Designing a minibinder against the strand edge of a YbaK/EbsC family protein

An exposed beta strand poses a particular chemical problem. Its backbone offers hydrogen bonds that water already satisfies, so a binder must replace them in good geometry while also accommodating a mixture of greasy and charged side chains. The site here, on a YbaK/EbsC family protein from Alkalimarinus, consisted of such a strand and its neighboring helices and loops. All structures and binding changes described here came from computation, and none was checked by experiment.

The target sequence: MAVAATVFDYLQHENILYDVVMHSPTESAAESARESVLPLVDVIKSVILRDGQNRLMAIIPADKCVDIRQINHVMGAHYHLDAESDIDRLFDDCVDGAVPGLGQAYNIPVIWDDALGYEEDVYFEAGDHRELIHLRHDQFLKIMQRWPHGAICRPRTTVQD

The starting binder, 63 residues long: DFMARLRRRGEELAADRRAALGPDYRVNIILRQDSRGDWPIYLDVSPKDSDEPLRIPVGRVRR

Here is the predicted structure of the unmutated complex.
Amino acid sequence: MAVAATVFDYLQHENILYDVVMHSPTESAAESARESVLPLVDVIKSVILRDGQNRLMAIIPADKCVDIRQINHVMGAHYHLDAESDIDRLFDDCVDGAVPGLGQAYNIPVIWDDALGYEEDVYFEAGDHRELIHLRHDQFLKIMQRWPHGAICRPRTTVQD
Amino acid sequence: DFMARLRRRGEELAADRRAALGPDYRVNIILRQDSRGDWPIYLDVSPKDSDEPLRIPVGRVRR
């Protein structure tokens, strides 16, 4: 499958320096991190939310869960998870389920978790379940720093205590 | 186009290394954009049970 041209066109147009990590095919951000031998905290998970006709991409570490209640509080909105079929249509140059962590390229506003702002290296799905885009800290902030951010994720529920 | 050529070159270099090392090794491809517009290619090579890949420069493609 083709790599998402939209994402790469955006990065080139914005003069962002990036690397591409090509790995064995996967089905999730966590699997891509493992196949690329990367810490999960450096890898982005993208969650598409909807409030009526408005959409928002939540960008969080791959080892966390999105905190939709907190996002709604911060944004003054009523977001909920978007339907998979609608997401597939929005990202029509991507393999199903391979949502790039760059909503700006698709004209989707973003909100991102503060933890990602402390990472020296950030990686996100490129759109084909086989590639990650790697941004160093300064390049990630160049794209993300003017977009809303905060404590918008919570630990996975596998640890109850 | 350029990205297709770059990917193809990376895949060729990785395939050669995988053939030499066998299936117990992971070989990932790093396509790096440098600030001068060149694209060095590296392979990240590790045994599949290792967290410590060795990054090996293997080529370069100029736009």

In the starting model, the binder's first strand ran alongside the target's, with binder I29, L31 and Q33 making backbone hydrogen bonds to target M22, V20 and Y18, respectively. Binder I30 lay against target V21, and binder R32 formed a salt bridge with target D19. At one end, binder R26 and N28 hydrogen bonded to the backbone of target E35, while binder R26 and P53 touched target V37. From the binder's first helix, R7 and E11 reached target M22, and R7 also paired with target E131. Binder W39 rested against target Y18.

A script chose the edits, all of them in the binder. Each mutant was made from, and compared with, the parent sequence, meaning the best design up to that point.

The first mutant combined R26P and I29H, and it ranked far worse. It could not be placed reliably on the target, so its contacts were unknown. Proline cannot reproduce the arginine's reach to target E35 and V37, and it can distort a strand, while histidine put a polar ring where isoleucine had met target M22. Either could have been responsible.

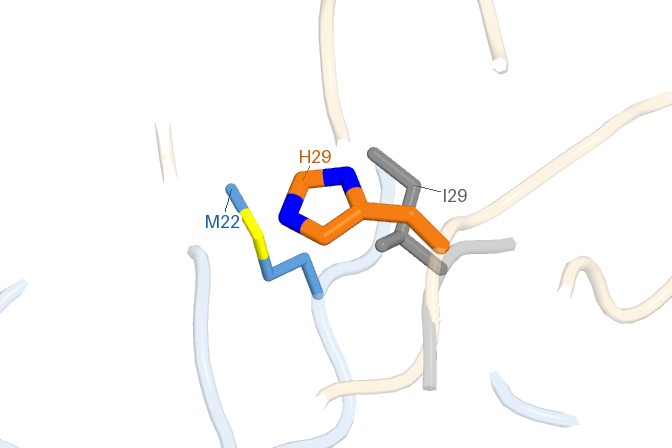
Binder edit I29H near target M22, with the mutant laid onto the earlier design's pose; the old side chain is gray, the new one orange and target residues blue. Each close-up shows one of several predicted models, with close polar atoms joined by dashes; a bond that most other predictions lack is treated as absent in the text.

With I29V and L31A, computed binding stayed about the same. Both positions kept their backbone hydrogen bonds, and valine still touched target M22, but alanine gave up the leucine's side-chain contacts with target V20 and M22. Binder F2 and M3 gained contact with target F8, while other contacts, including binder E11 with target M22, disappeared. These shifts may have offset one another. The parent sequence was kept.

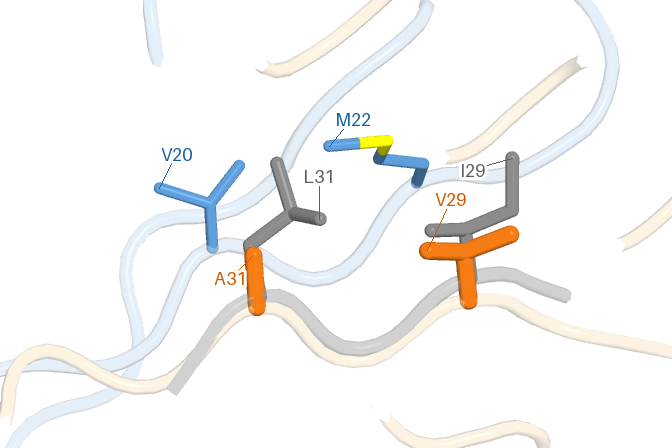
Binder edits L31A and I29V beside target V20 and M22.

N28Y, L31W, R32N and D51Y together brought a large predicted loss. No dependable bound structure emerged. Bulky rings had replaced the asparagine that bonded to target E35 and the leucine that lay against target V20 and M22, and the charge facing target D19 was gone. Crowding along the paired strands was plausible, though the damage could not be assigned to any one edit.

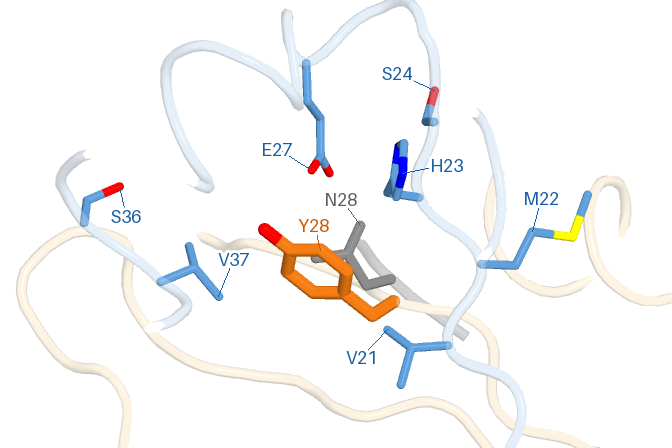
Binder edit N28Y with target V21, M22, H23, S24, E27, S36 and V37.

I29M with I30M made the modelled interface deteriorate sharply. Here too, the binder's position was uncertain. The isoleucines had contacted target M22 and V21, and methionine is also hydrophobic, but it is more flexible and lacks the beta branch that favors a strand. The result suggested that greasiness alone was insufficient for this pair of positions.

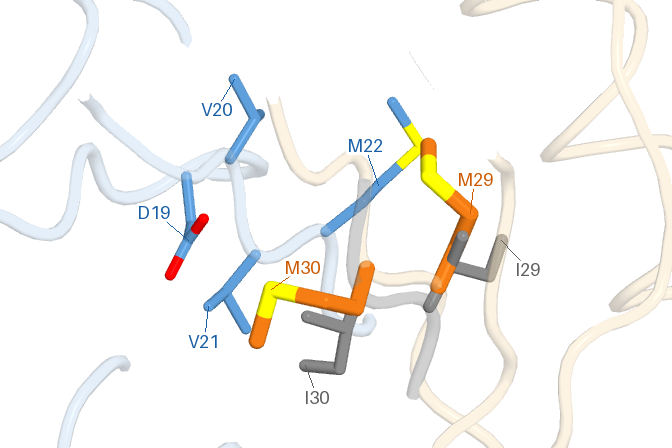
Binder edits I29M and I30M opposite target D19, V20, V21 and M22.

I29V paired with D34E produced a predicted gain. Valine preserved both the backbone hydrogen bonding and the side-chain contact with target M22, and glutamate only grazed target L17, as aspartate had. The contacts therefore did not explain the improvement, though valine again appeared to be an acceptable substitute at position 29. Both edits entered the parent sequence.

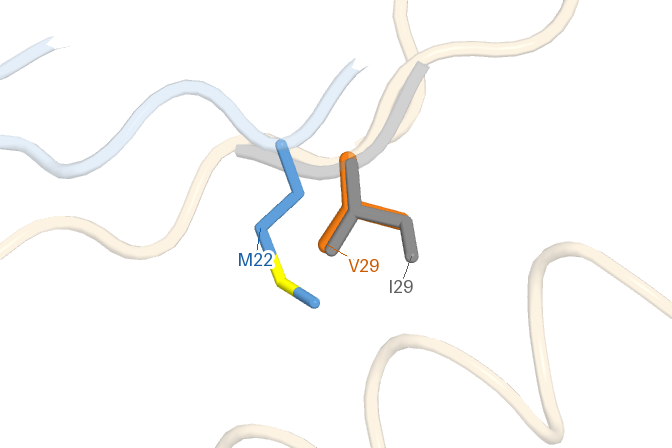
Binder edit I29V next to target M22.

For R26G and D51E, computed binding went down. Glycine lost the arginine's hydrogen bond to the backbone of target E35 and its contact with target V37, and binder R7 no longer lay against target E131. Position 51 remained at the fringe of target V37. Removing the arginine side chain seemed the likelier cause, although this mutant did not isolate it.

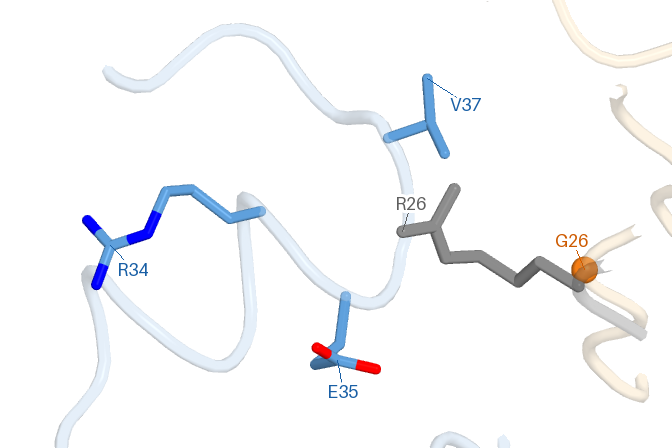
Binder edit R26G with target R34, E35 and V37.

R26N on its own also ranked worse. Asparagine kept a hydrogen bond to the backbone of target E35 but no longer reached target V37. Elsewhere, binder N28 lost contact with target H23, and binder Q33 gained a hydrogen bond to the backbone of target I16. Since the bond to E35 survived, arginine probably supplied something more, such as its long aliphatic stem or its positive charge.

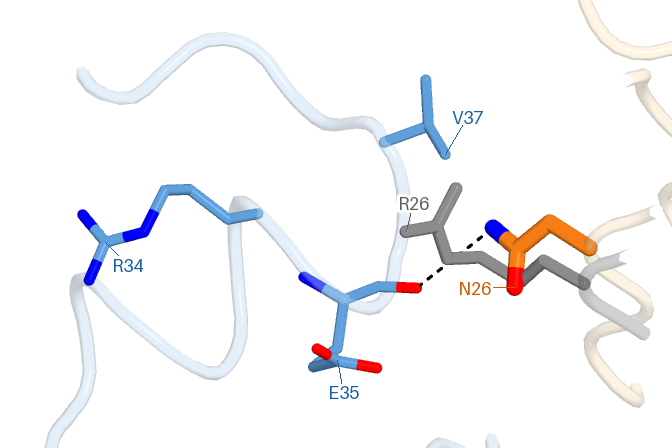
Binder edit R26N with target R34, E35 and V37.

The modelled interaction got weaker with D1Y and R32L. Position 1 had no lasting contact with the target in either form. Leucine still touched target D19 but could not form a salt bridge, and binder Q33 traded its backbone pairing and contact with target Y18 for a backbone hydrogen bond to D19. A purely greasy side chain may have been a poor neighbor for that exposed carboxylate.

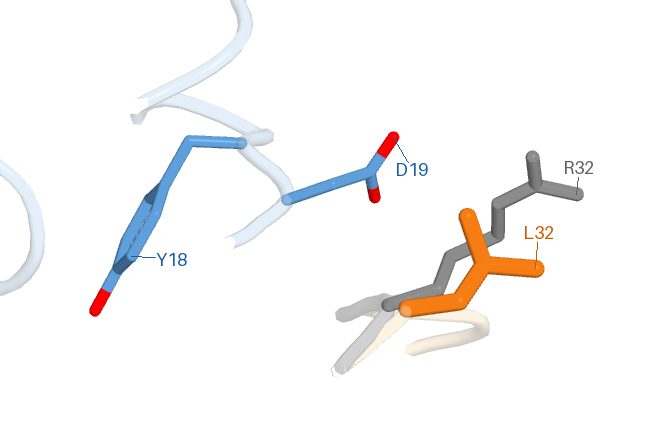
Binder edit R32L beside target Y18 and D19.

The single edit P53V improved the modelled interface. This loop position contacted target V37 both before and after, and binder R26 gained side-chain contact with target E35. Valine may have fitted the hydrophobic V37 more closely, or removing the proline ring may have let the loop settle differently. P53V was carried forward.

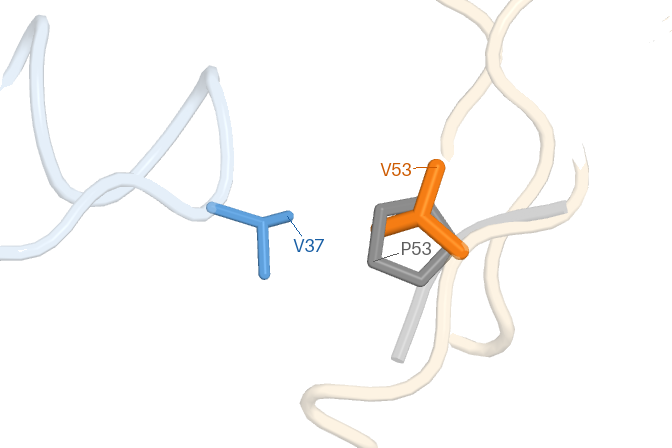
Binder edit P53V against target V37.

A mutant carrying M3N, R26K, N28M and R32K showed a predicted loss. In the parent sequence, R26 touched target E35 and V37 and made both a hydrogen bond and a salt bridge with E35; lysine replaced these with a hydrogen bond to the backbone of target R34. M28 moved to target S36 and V37, giving up the asparagine's contacts with H23 and E35. Binder N3 still touched target F8, and K32 kept the salt bridge to target D19. The changes around positions 26 and 28 were thus the main suspects, and a positive charge at 26 may not have been enough.

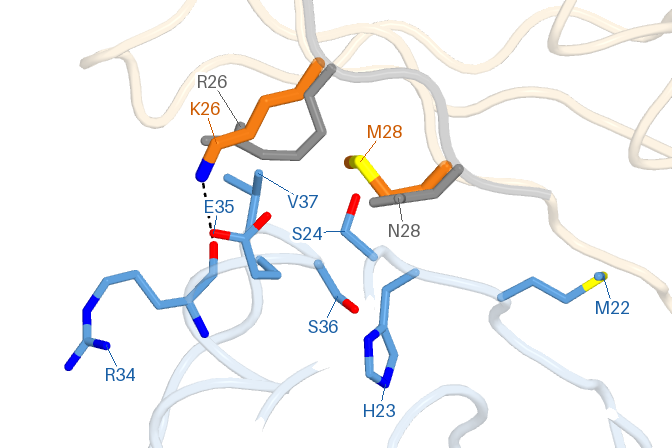
Binder edits N28M and R26K with target M22, H23, S24, R34, E35, S36 and V37.

M3F and R32Q lowered computed binding. The methionine in the binder's first helix had lain against target F8, whereas phenylalanine only brushed target Q12 and Y18. Glutamine stayed in contact with target D19 without the salt bridge, and binder Q33 gained a backbone hydrogen bond to D19. Each edit removed an interaction, so either might have accounted for the decline.

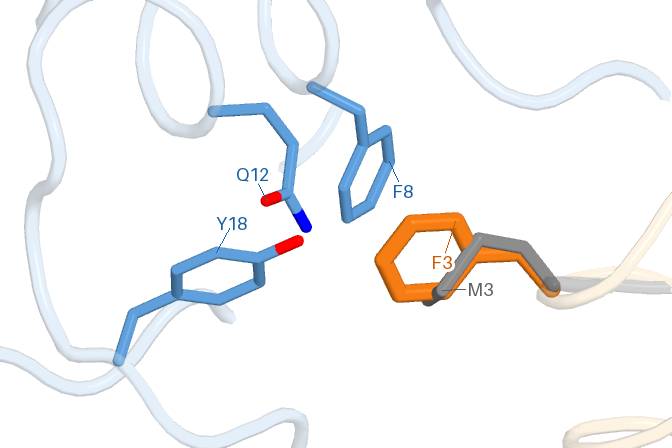
Binder edit M3F with target F8, Q12 and Y18.

The combination of V29Y, I30V, L31V and V53G ranked far worse. Its binding mode could not be predicted with confidence. It put a large ring opposite target M22, shortened the side chains facing target V20 and V21, and removed the valine that met target V37. Like histidine and methionine, tyrosine at position 29 had appeared in a badly failing mutant, but each had come with other edits.

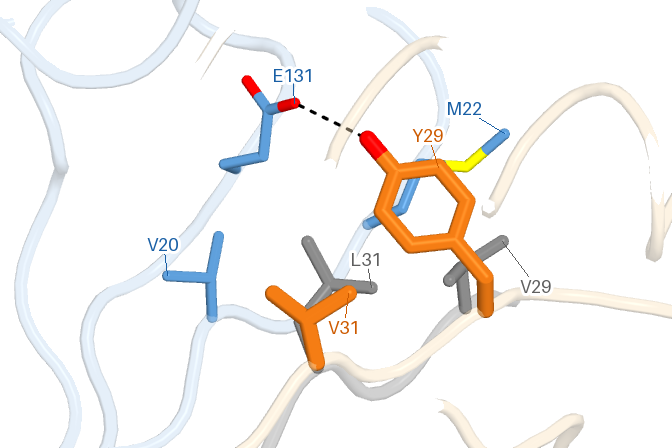
Binder edits V29Y and L31V with target V20, M22 and E131.

With Y42D and D51N, the modelled interaction got stronger. Position 42, on the binder's second strand, stayed clear of the target. N51 made real contact with target V37, which the aspartate had only skimmed, and a neutral amide should be easier to place beside a hydrophobic group than a carboxylate. Meanwhile, binder R32 lost its salt bridge with target D19, and binder Q33 swapped its backbone pairing with target Y18 for a backbone hydrogen bond to D19. Neither lost interaction was apparently indispensable, which cautioned against blaming the earlier R32 mutants' results on the salt bridge alone. Both edits were kept, with their separate contributions unknown.

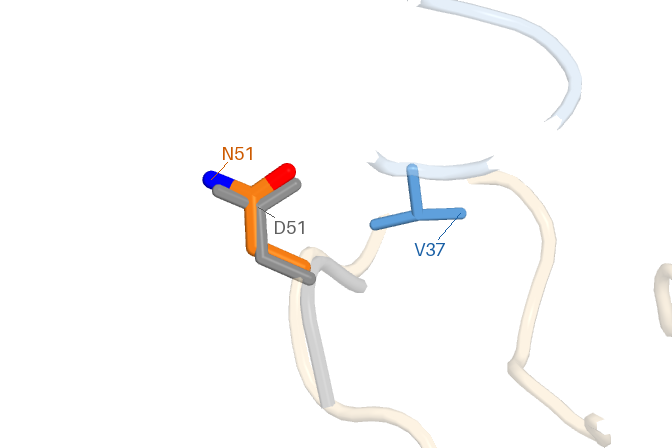
Binder edit D51N beside target V37.

S46A alone sent computed binding down. The serine, on the binder's second strand, had made only glancing contact with target V37, and alanine made no persistent contact. So small a change at the interface hardly explained the result. The hydroxyl may have helped to shape the binder locally.

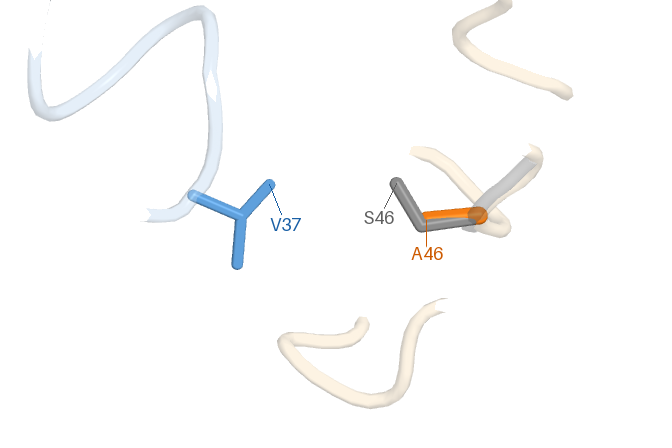
Binder edit S46A near target V37.

N28V, V29I, P47R and E52R together ranked better. V28 gave up the asparagine's contact with target H23 and hydrogen bond to E35, and lightly touched target V21, M22, E35 and S36. The restored I29 met target M22 just as valine had, and neither new arginine contacted the target steadily. The contacts offered no clear explanation, though valine's preference for strands, or added positive charge facing an acidic site, might have helped. All four edits joined the parent sequence.

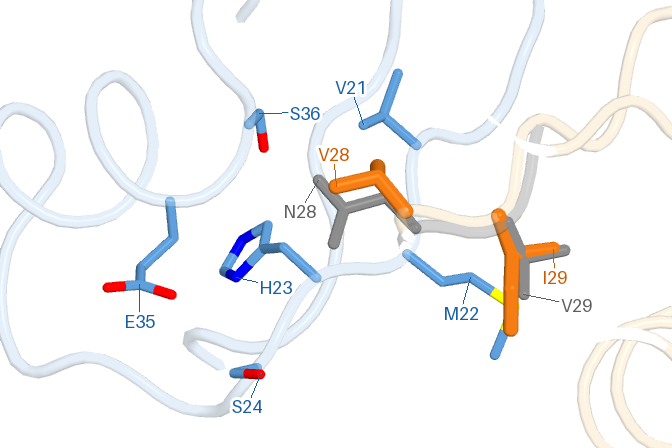
Binder edits N28V and V29I with target V21, M22, H23, S24, E35 and S36.

E11T with V28A caused the modelled interface to deteriorate. Threonine kept only marginal contact with target M22, which the longer glutamate had reached well. Alanine still skimmed target V21 and M22 but no longer E35 or S36, and binder R26 lost contact with target V37. Both edits shortened side chains and probably left the surface less well covered, so neither was kept.

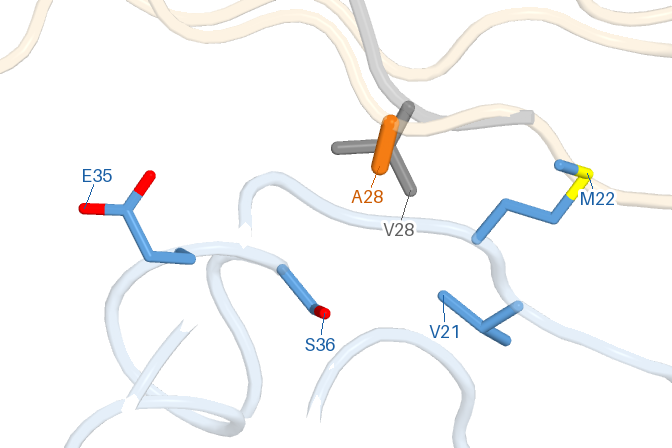
Binder edit V28A with target V21, M22, E35 and S36.

The best design overall came from the N28V, V29I, P47R and E52R mutant. It ranked far better than the start, with a confidently predicted interface, and its net edits were N28V, D34E, Y42D, P47R, D51N, E52R and P53V.

Its sequence: DFMARLRRRGEELAADRRAALGPDYRVVIILRQESRGDWPIDLDVSRKDSNRVLRIPVGRVRR

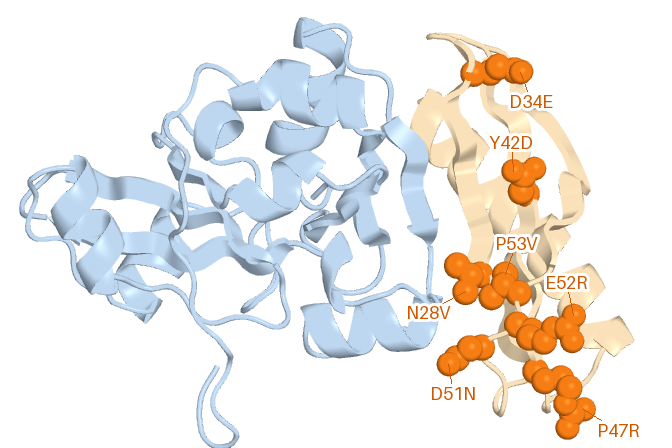
The final complex, with the target pale blue, the binder pale orange and side chains that differ from the start as orange spheres.

For this target, the predictions favored a binder strand whose positions 29 and 31 paired with the backbone of target M22 and V20. They favored isoleucine or valine at 29 and isoleucine at 30, against target V21. Leucine remained at 31, although alanine was tolerated alongside I29V. Binder R7 and E11 added cover over target M22, with R7 also paired to target E131. Further along, the best model had binder R32 against target D19, Q33 hydrogen bonding with target Y18 and D19, R36 bonding to target N15, and W39 against target Y18.

Around target E35 and V37, the predictions favored a long arginine at binder position 26, valine at 53 and serine at 46, each supported by a single-edit comparison. Valine at 28 and neutral asparagine at 51 had support only in combination. The predictions argued for avoiding replacement of R26 and, less firmly because those edits came in groups, for avoiding aromatic rings or flexible methionines at positions 28 to 31, replacement of R32, and shorter side chains at 11 and 28.